Engineer: The target is an NTR domain-containing protein from Pristionchus: MKIVVKPPKETFCDADWVSHIRLLTKEVGELVPGSPQGIENIRYEVEHVEVFKKPTDVDALSTEIFGSSLGDLRLEEGKEYLLCGRVKDGKLSCAACGQVKPEEVYLLVAEWNEIPASFIEEMKNFE

The starting minibinder is: VSIQELKDFFKEQGYLDMKDFVKDFVKRFKKFYGIDDDQFLANQFLIYLYFNYPKYYKLVDENLN

Analyst: All structures and binding effects here, however plausible, are computed rather than measured.

Engineer: If we make R28W+F40E in the binder, do we lose predicted affinity?

Analyst: Yes, predicted affinity falls. Binder Arg28, in helix 2, rests on target Ile39, and binder Phe40, in helix 3, covers target Cys97 and Gly98. The candidate has no reliable pose. Burying a charge at position 40 may be costly, but neither change is tested alone.

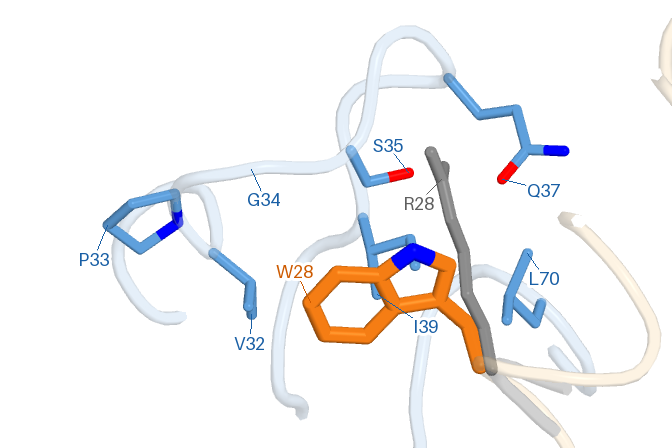
R28W near target Ile39 and Leu70, with the old side chain gray, the new one orange and target residues blue. Only one of the repeated predictions is pictured each time, with dashes for its possible hydrogen bonds; the text goes by what most predictions agree on, which may be fewer bonds.

Engineer: Say whether D61E raises predicted binding.

Analyst: It does, and this becomes the best design so far. Binder Asp61, in helix 4, shares a backbone-to-backbone hydrogen bond with target Met1. Glutamate keeps that bond and also lies against target Lys2, probably helped by its extra methylene.

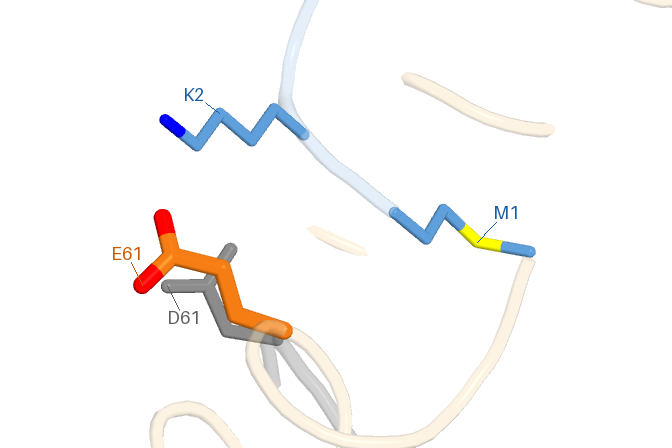
D61E beside target Met1 and Lys2.

Engineer: Does Y48K reduce the binder's modelled affinity for the target?

Analyst: Yes, modelled affinity drops sharply. Binder Tyr48, in helix 3, sits against target Leu70, and with lysine no dependable pose emerges. A flexible, charged side chain is probably a poor substitute for a ring covering leucine.

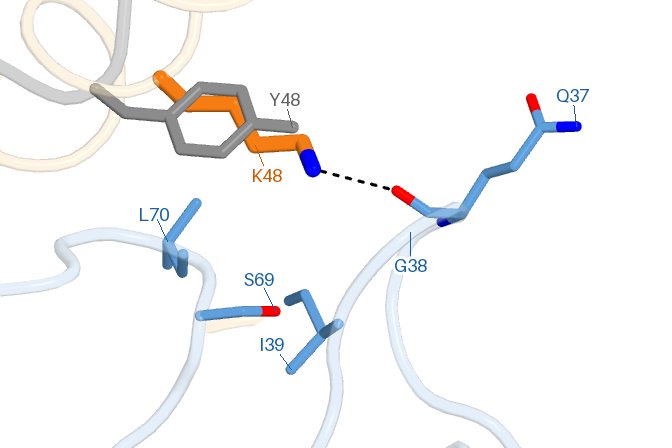
Y48K near target Ser69 and Leu70.

Engineer: Does F51Q+E61L favour binding or disfavour it?

Analyst: It is predicted to disfavour it strongly. Binder Phe51, in helix 3, contacts target Arg74, Leu107 and Leu108, while binder Glu61 meets target Met1 and Lys2. The candidate cannot be placed with confidence. Losing the ring beside two leucines is a plausible cause, though E61L may contribute.

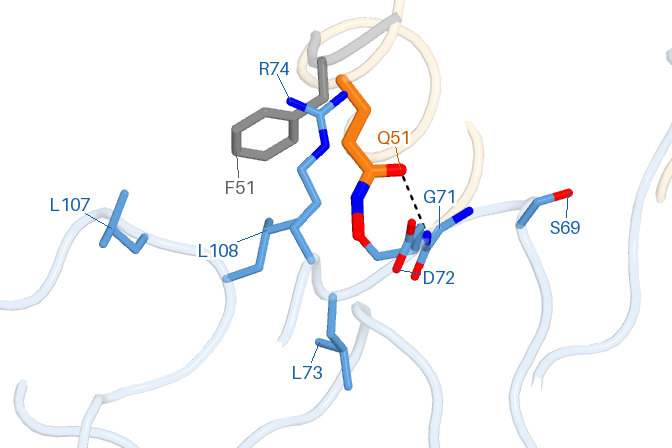
F51Q among target Arg74, Leu107 and Leu108.

Engineer: If we make I35V+L46P, do we lose affinity?

Analyst: Yes, computed affinity falls steeply. The binder's loop residue Ile35 leans on target Arg86, and its Leu46 lies along target Met1, Lys2 and Ile3. No trustworthy pose remains. Proline lacks a backbone amide hydrogen and may distort helix 3, although the shorter valine could also matter.

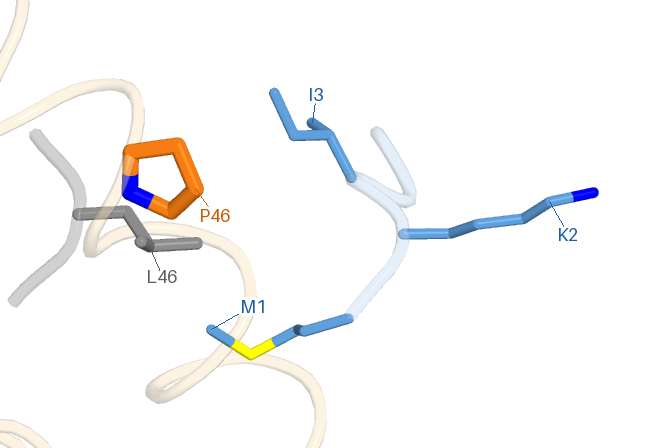
L46P beside target Met1, Lys2 and Ile3.

Engineer: Say whether Y57G raises binding.

Analyst: It doesn't; it lowers predicted binding. Binder Tyr57, in helix 4, only grazes target Ile3, and glycine makes no lasting contact. Binder Ile47 also loses target Ala96, and binder Tyr50 loses target Leu107, which suggests that Tyr57 helps position helix 3.

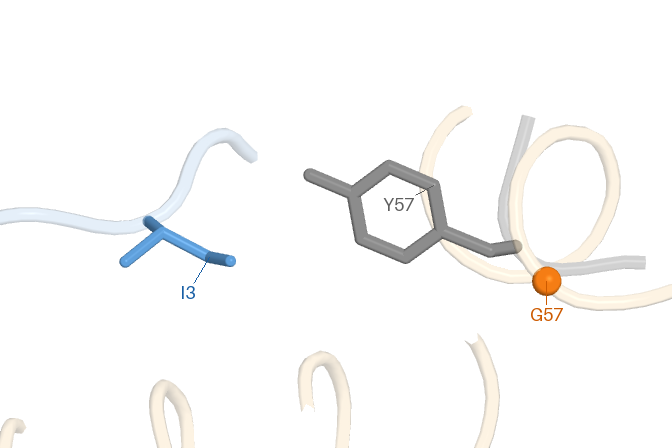
Y57G near target Ile3.

Engineer: Does Y50R+N52H reduce affinity?

Analyst: Yes, expected affinity decreases greatly. In the binder's helix 3, Tyr50 rests on target Leu107 and Asn52 brushes target Arg74. The candidate's pose is too uncertain to read. Arginine may suit that leucine poorly, but its effect cannot be separated from the histidine's.

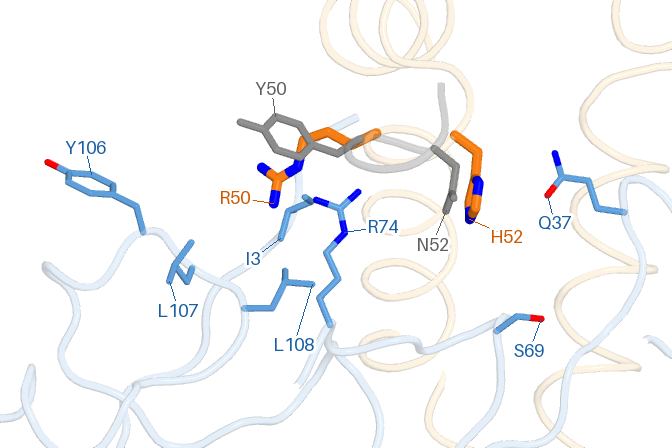
Y50R+N52H near target Arg74 and Leu107.

Engineer: Does D17E+Q44S favour binding or disfavour it?

Analyst: It favours predicted binding, so both changes join D61E in the best design so far. Binder position 17, in helix 2, has no stable target contact before or after. Binder Gln44, in helix 3, hydrogen-bonds to the backbone of target Leu70, Ala96 and Cys97, whereas serine only skims Cys97. Binder Phe29 also loses target Ala95. These contacts don't explain the gain, and neither change can be credited alone.

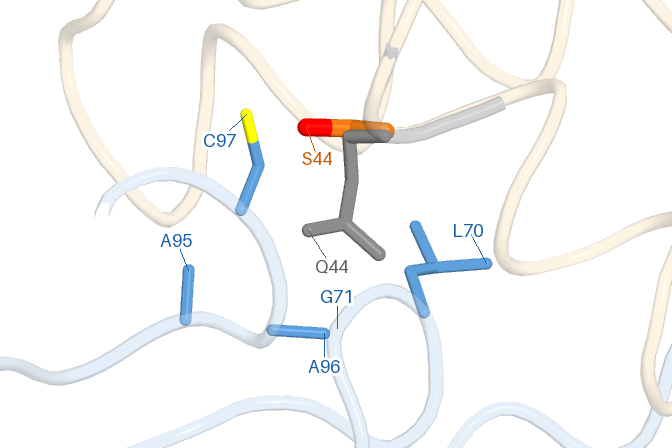
Q44S beside target Leu70, Ala96 and Cys97.

Engineer: If we make F51H+N52E, do we lose affinity?

Analyst: Yes, the predicted loss is large. Binder Glu52 forms a salt bridge with target Arg74, which asparagine hardly reached. Binder His51 keeps target Arg74 and Leu108 but loses Leu107. The new charge pair apparently cannot make up for a smaller, more polar ring, though glutamate may carry its own cost.

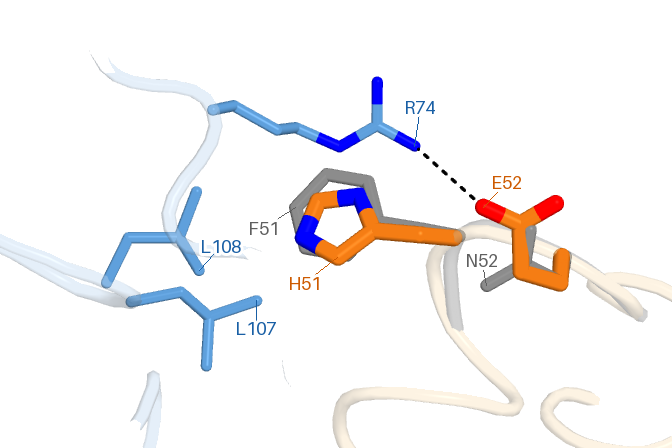
F51H+N52E with target Arg74, Leu107 and Leu108.

Engineer: Say whether R28K+F29R raises binding.

Analyst: It doesn't; modelled binding is far lower. In the binder's helix 2, Arg28 lies across target Ser35, Pro36 and Ile39, and Phe29 meets target Leu70. The candidate finds no convincing pose. Lysine preserves the charge at 28, so placing arginine against Leu70 is the likelier cause, though unproven.

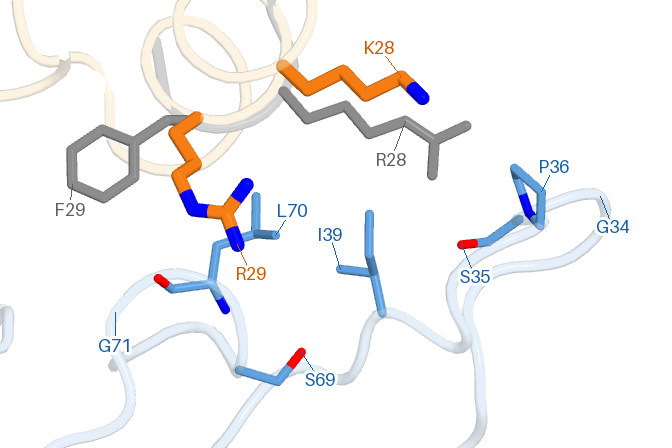
R28K+F29R laid onto the earlier design's pose, near target Pro36, Ile39 and Leu70.

Engineer: Does Y57F reduce the binder's affinity?

Analyst: Yes, computed affinity decreases. Binder Tyr57 lightly touches target Met1 and Ile3, while phenylalanine holds no steady contact. Binder Tyr15 gains a hydrogen bond to target Gln37, but binder Tyr33 loses target Gly67. Keeping the ring is not enough, so the hydroxyl seems to matter, though the contacts don't show why.

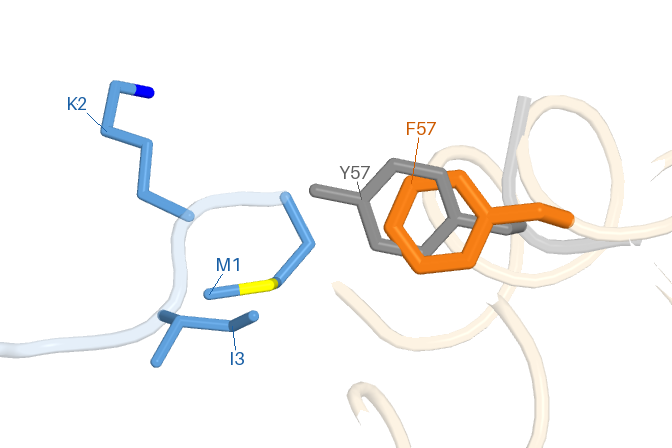
Y57F near target Met1, Lys2 and Ile3.

Engineer: Does Y33F+I47Y favour binding or disfavour it?

Analyst: It heavily disfavours predicted binding. Binder Tyr33, in helix 2, hydrogen-bonds to the backbone of target Ser68 and Cys94. Phenylalanine stays against target Gly67, Ser68 and Ala95 but loses both bonds. In helix 3, binder Tyr47 gives up target Ala96, reaches Leu107 and Leu108, and bonds to Leu107's backbone, while binder Phe51 loses Leu107. Both the missing hydroxyl and crowding by the larger residue could contribute.

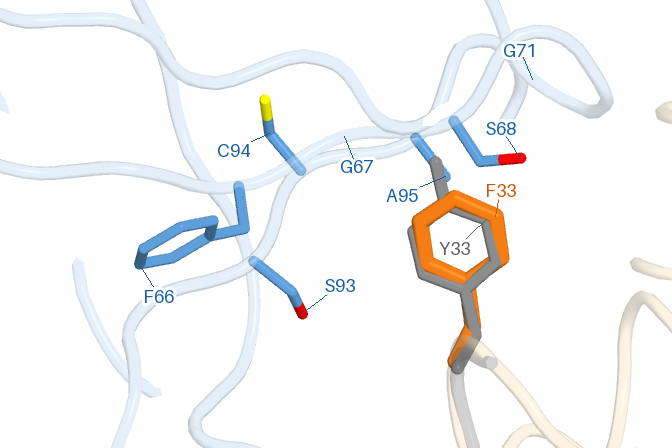
Y33F among target Gly67, Ser68, Cys94 and Ala95.

Engineer: If we make F21M+R28Q, do we lose affinity?

Analyst: No, we gain predicted affinity, and both changes enter the best design so far. In helix 2, binder Phe21 rests on target Gln37, which methionine only grazes. Binder Gln28 keeps target Ile39 but drops arginine's contacts with Ser35 and Pro36, and binder Tyr33 loses target Gly67. The thinner contacts leave the gain unexplained, and either change could be responsible.

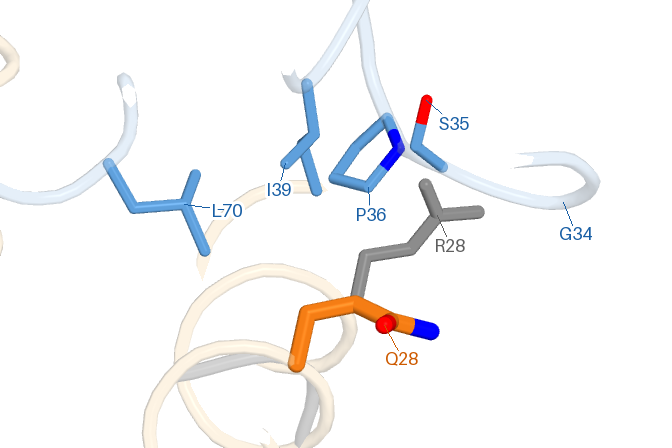
R28Q beside target Ser35, Pro36 and Ile39.

Engineer: Say whether F32K+F51V raises binding.

Analyst: It doesn't; it greatly lowers expected binding. Binder Phe32, in helix 2, spreads over target Asn41, Phe66, Gly67 and Ser68. Lysine hydrogen-bonds to Asn41 and the Gly67 backbone but lies closely against only Ser68. Binder Val51 loses target Leu107 and scarcely reaches Arg74 and Leu108. Elsewhere, contacts shift both ways, with binder Phe29 regaining target Ala95 and binder Gln39 losing target Val4. The new bonds seem not to replace two broad rings.

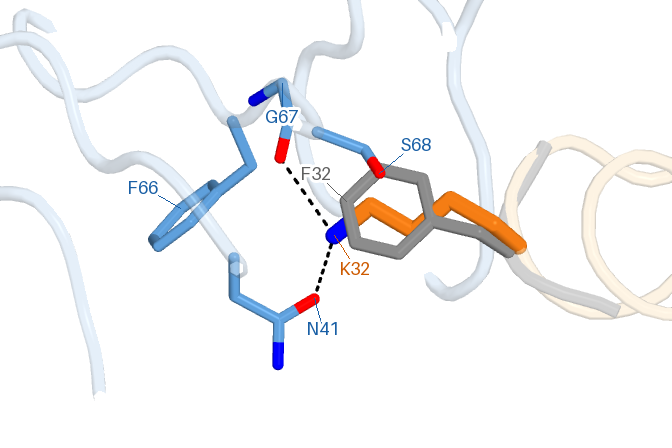
F32K against target Asn41, Phe66, Gly67 and Ser68.

Engineer: Does F29L+F32M reduce affinity?

Analyst: Yes, modelled affinity decreases sharply. Binder Phe29 covers target Leu70, and binder Phe32 covers the neighbouring target strand. With both replaced, there is no reliable pose. The replacements are still hydrophobic, so ring shape or size probably matters at one or both positions.

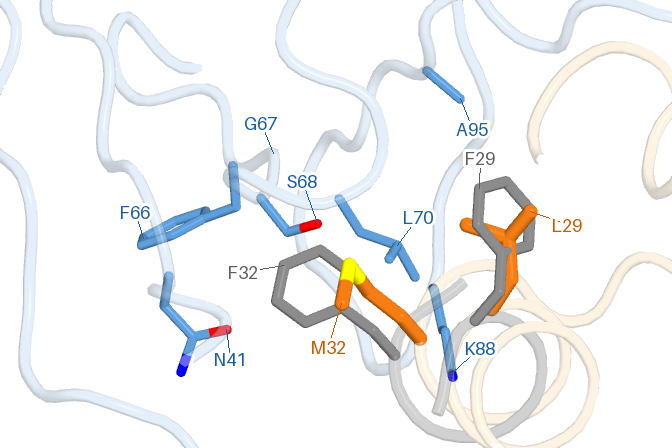
F29L+F32M near target Phe66, Gly67, Ser68 and Leu70.

Engineer: Does F40V+V60A favour binding or disfavour it?

Analyst: It strongly disfavours computed binding. Binder Phe40 spans target Ala95, Cys97 and Gly98, while valine just reaches Cys97. Binder position 60, in helix 4, swaps a faint touch on target Lys2 for one on Met1. Binder Tyr57 settles onto target Ile3, but binder Phe32 and Gln39 lose target Asn41 and Val4, respectively. The lost ring looks the likelier cause, though it is not isolated.

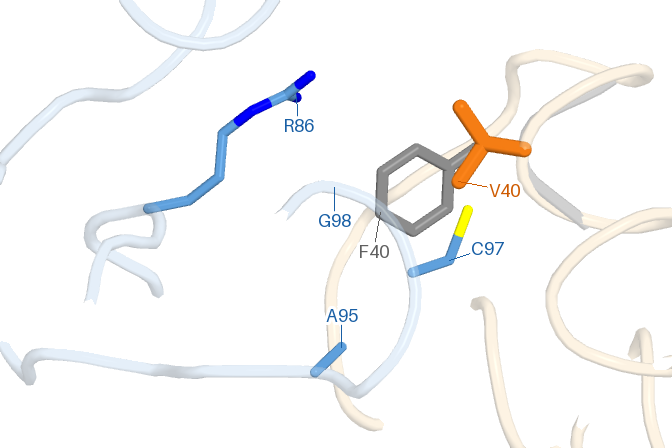
F40V beside target Ala95, Cys97 and Gly98.

Engineer: Which design is best overall?

Analyst: The one carrying D17E+F21M+R28Q+Q44S+D61E. It is predicted to bind far better than the start, with a confidently modelled interface: VSIQELKDFFKEQGYLEMKDMVKDFVKQFKKFYGIDDDQFLANSFLIYLYFNYPKYYKLVEENLN

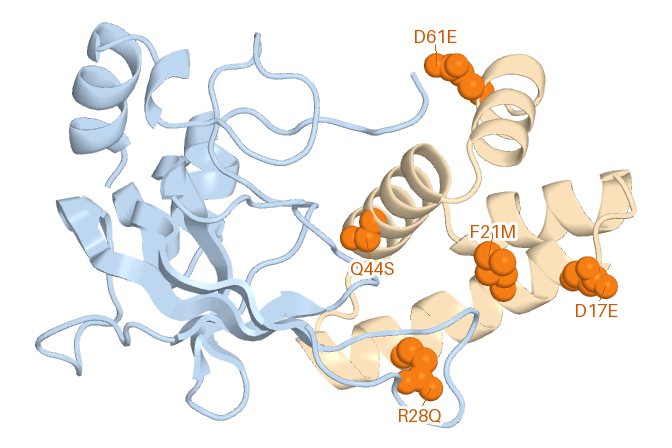
The final complex, with the target pale blue, the binder pale orange and side chains that differ from the start as orange spheres.

Engineer: What does this target want from a binder?

Analyst: The predictions favour an aromatic face on binder helices 2 and 3. Phe25, Phe29 and Tyr48 surround target Leu70, and Phe32 covers target Phe66 to Ser68. Binder Phe40 and Ile47 meet the target loop around Cys97, while binder Tyr50 and Phe51 meet target Leu107. Binder Tyr33 and Asn43 add polar groups that bond to the target backbone, the former at Ser68 and Cys94 and the latter at Val4.

Single changes support tyrosine at binder positions 48 and 57, and glutamate over aspartate at 61. The other evidence comes from pairs, including the preferences for Glu17 with Ser44 and for Met21 with Gln28.

The predictions argue against shrinking or charging the central rings, putting proline in helix 3, or enlarging binder Ile47 while removing Tyr33's hydroxyl. They favour keeping those rings over trading them for new hydrogen bonds or a salt bridge.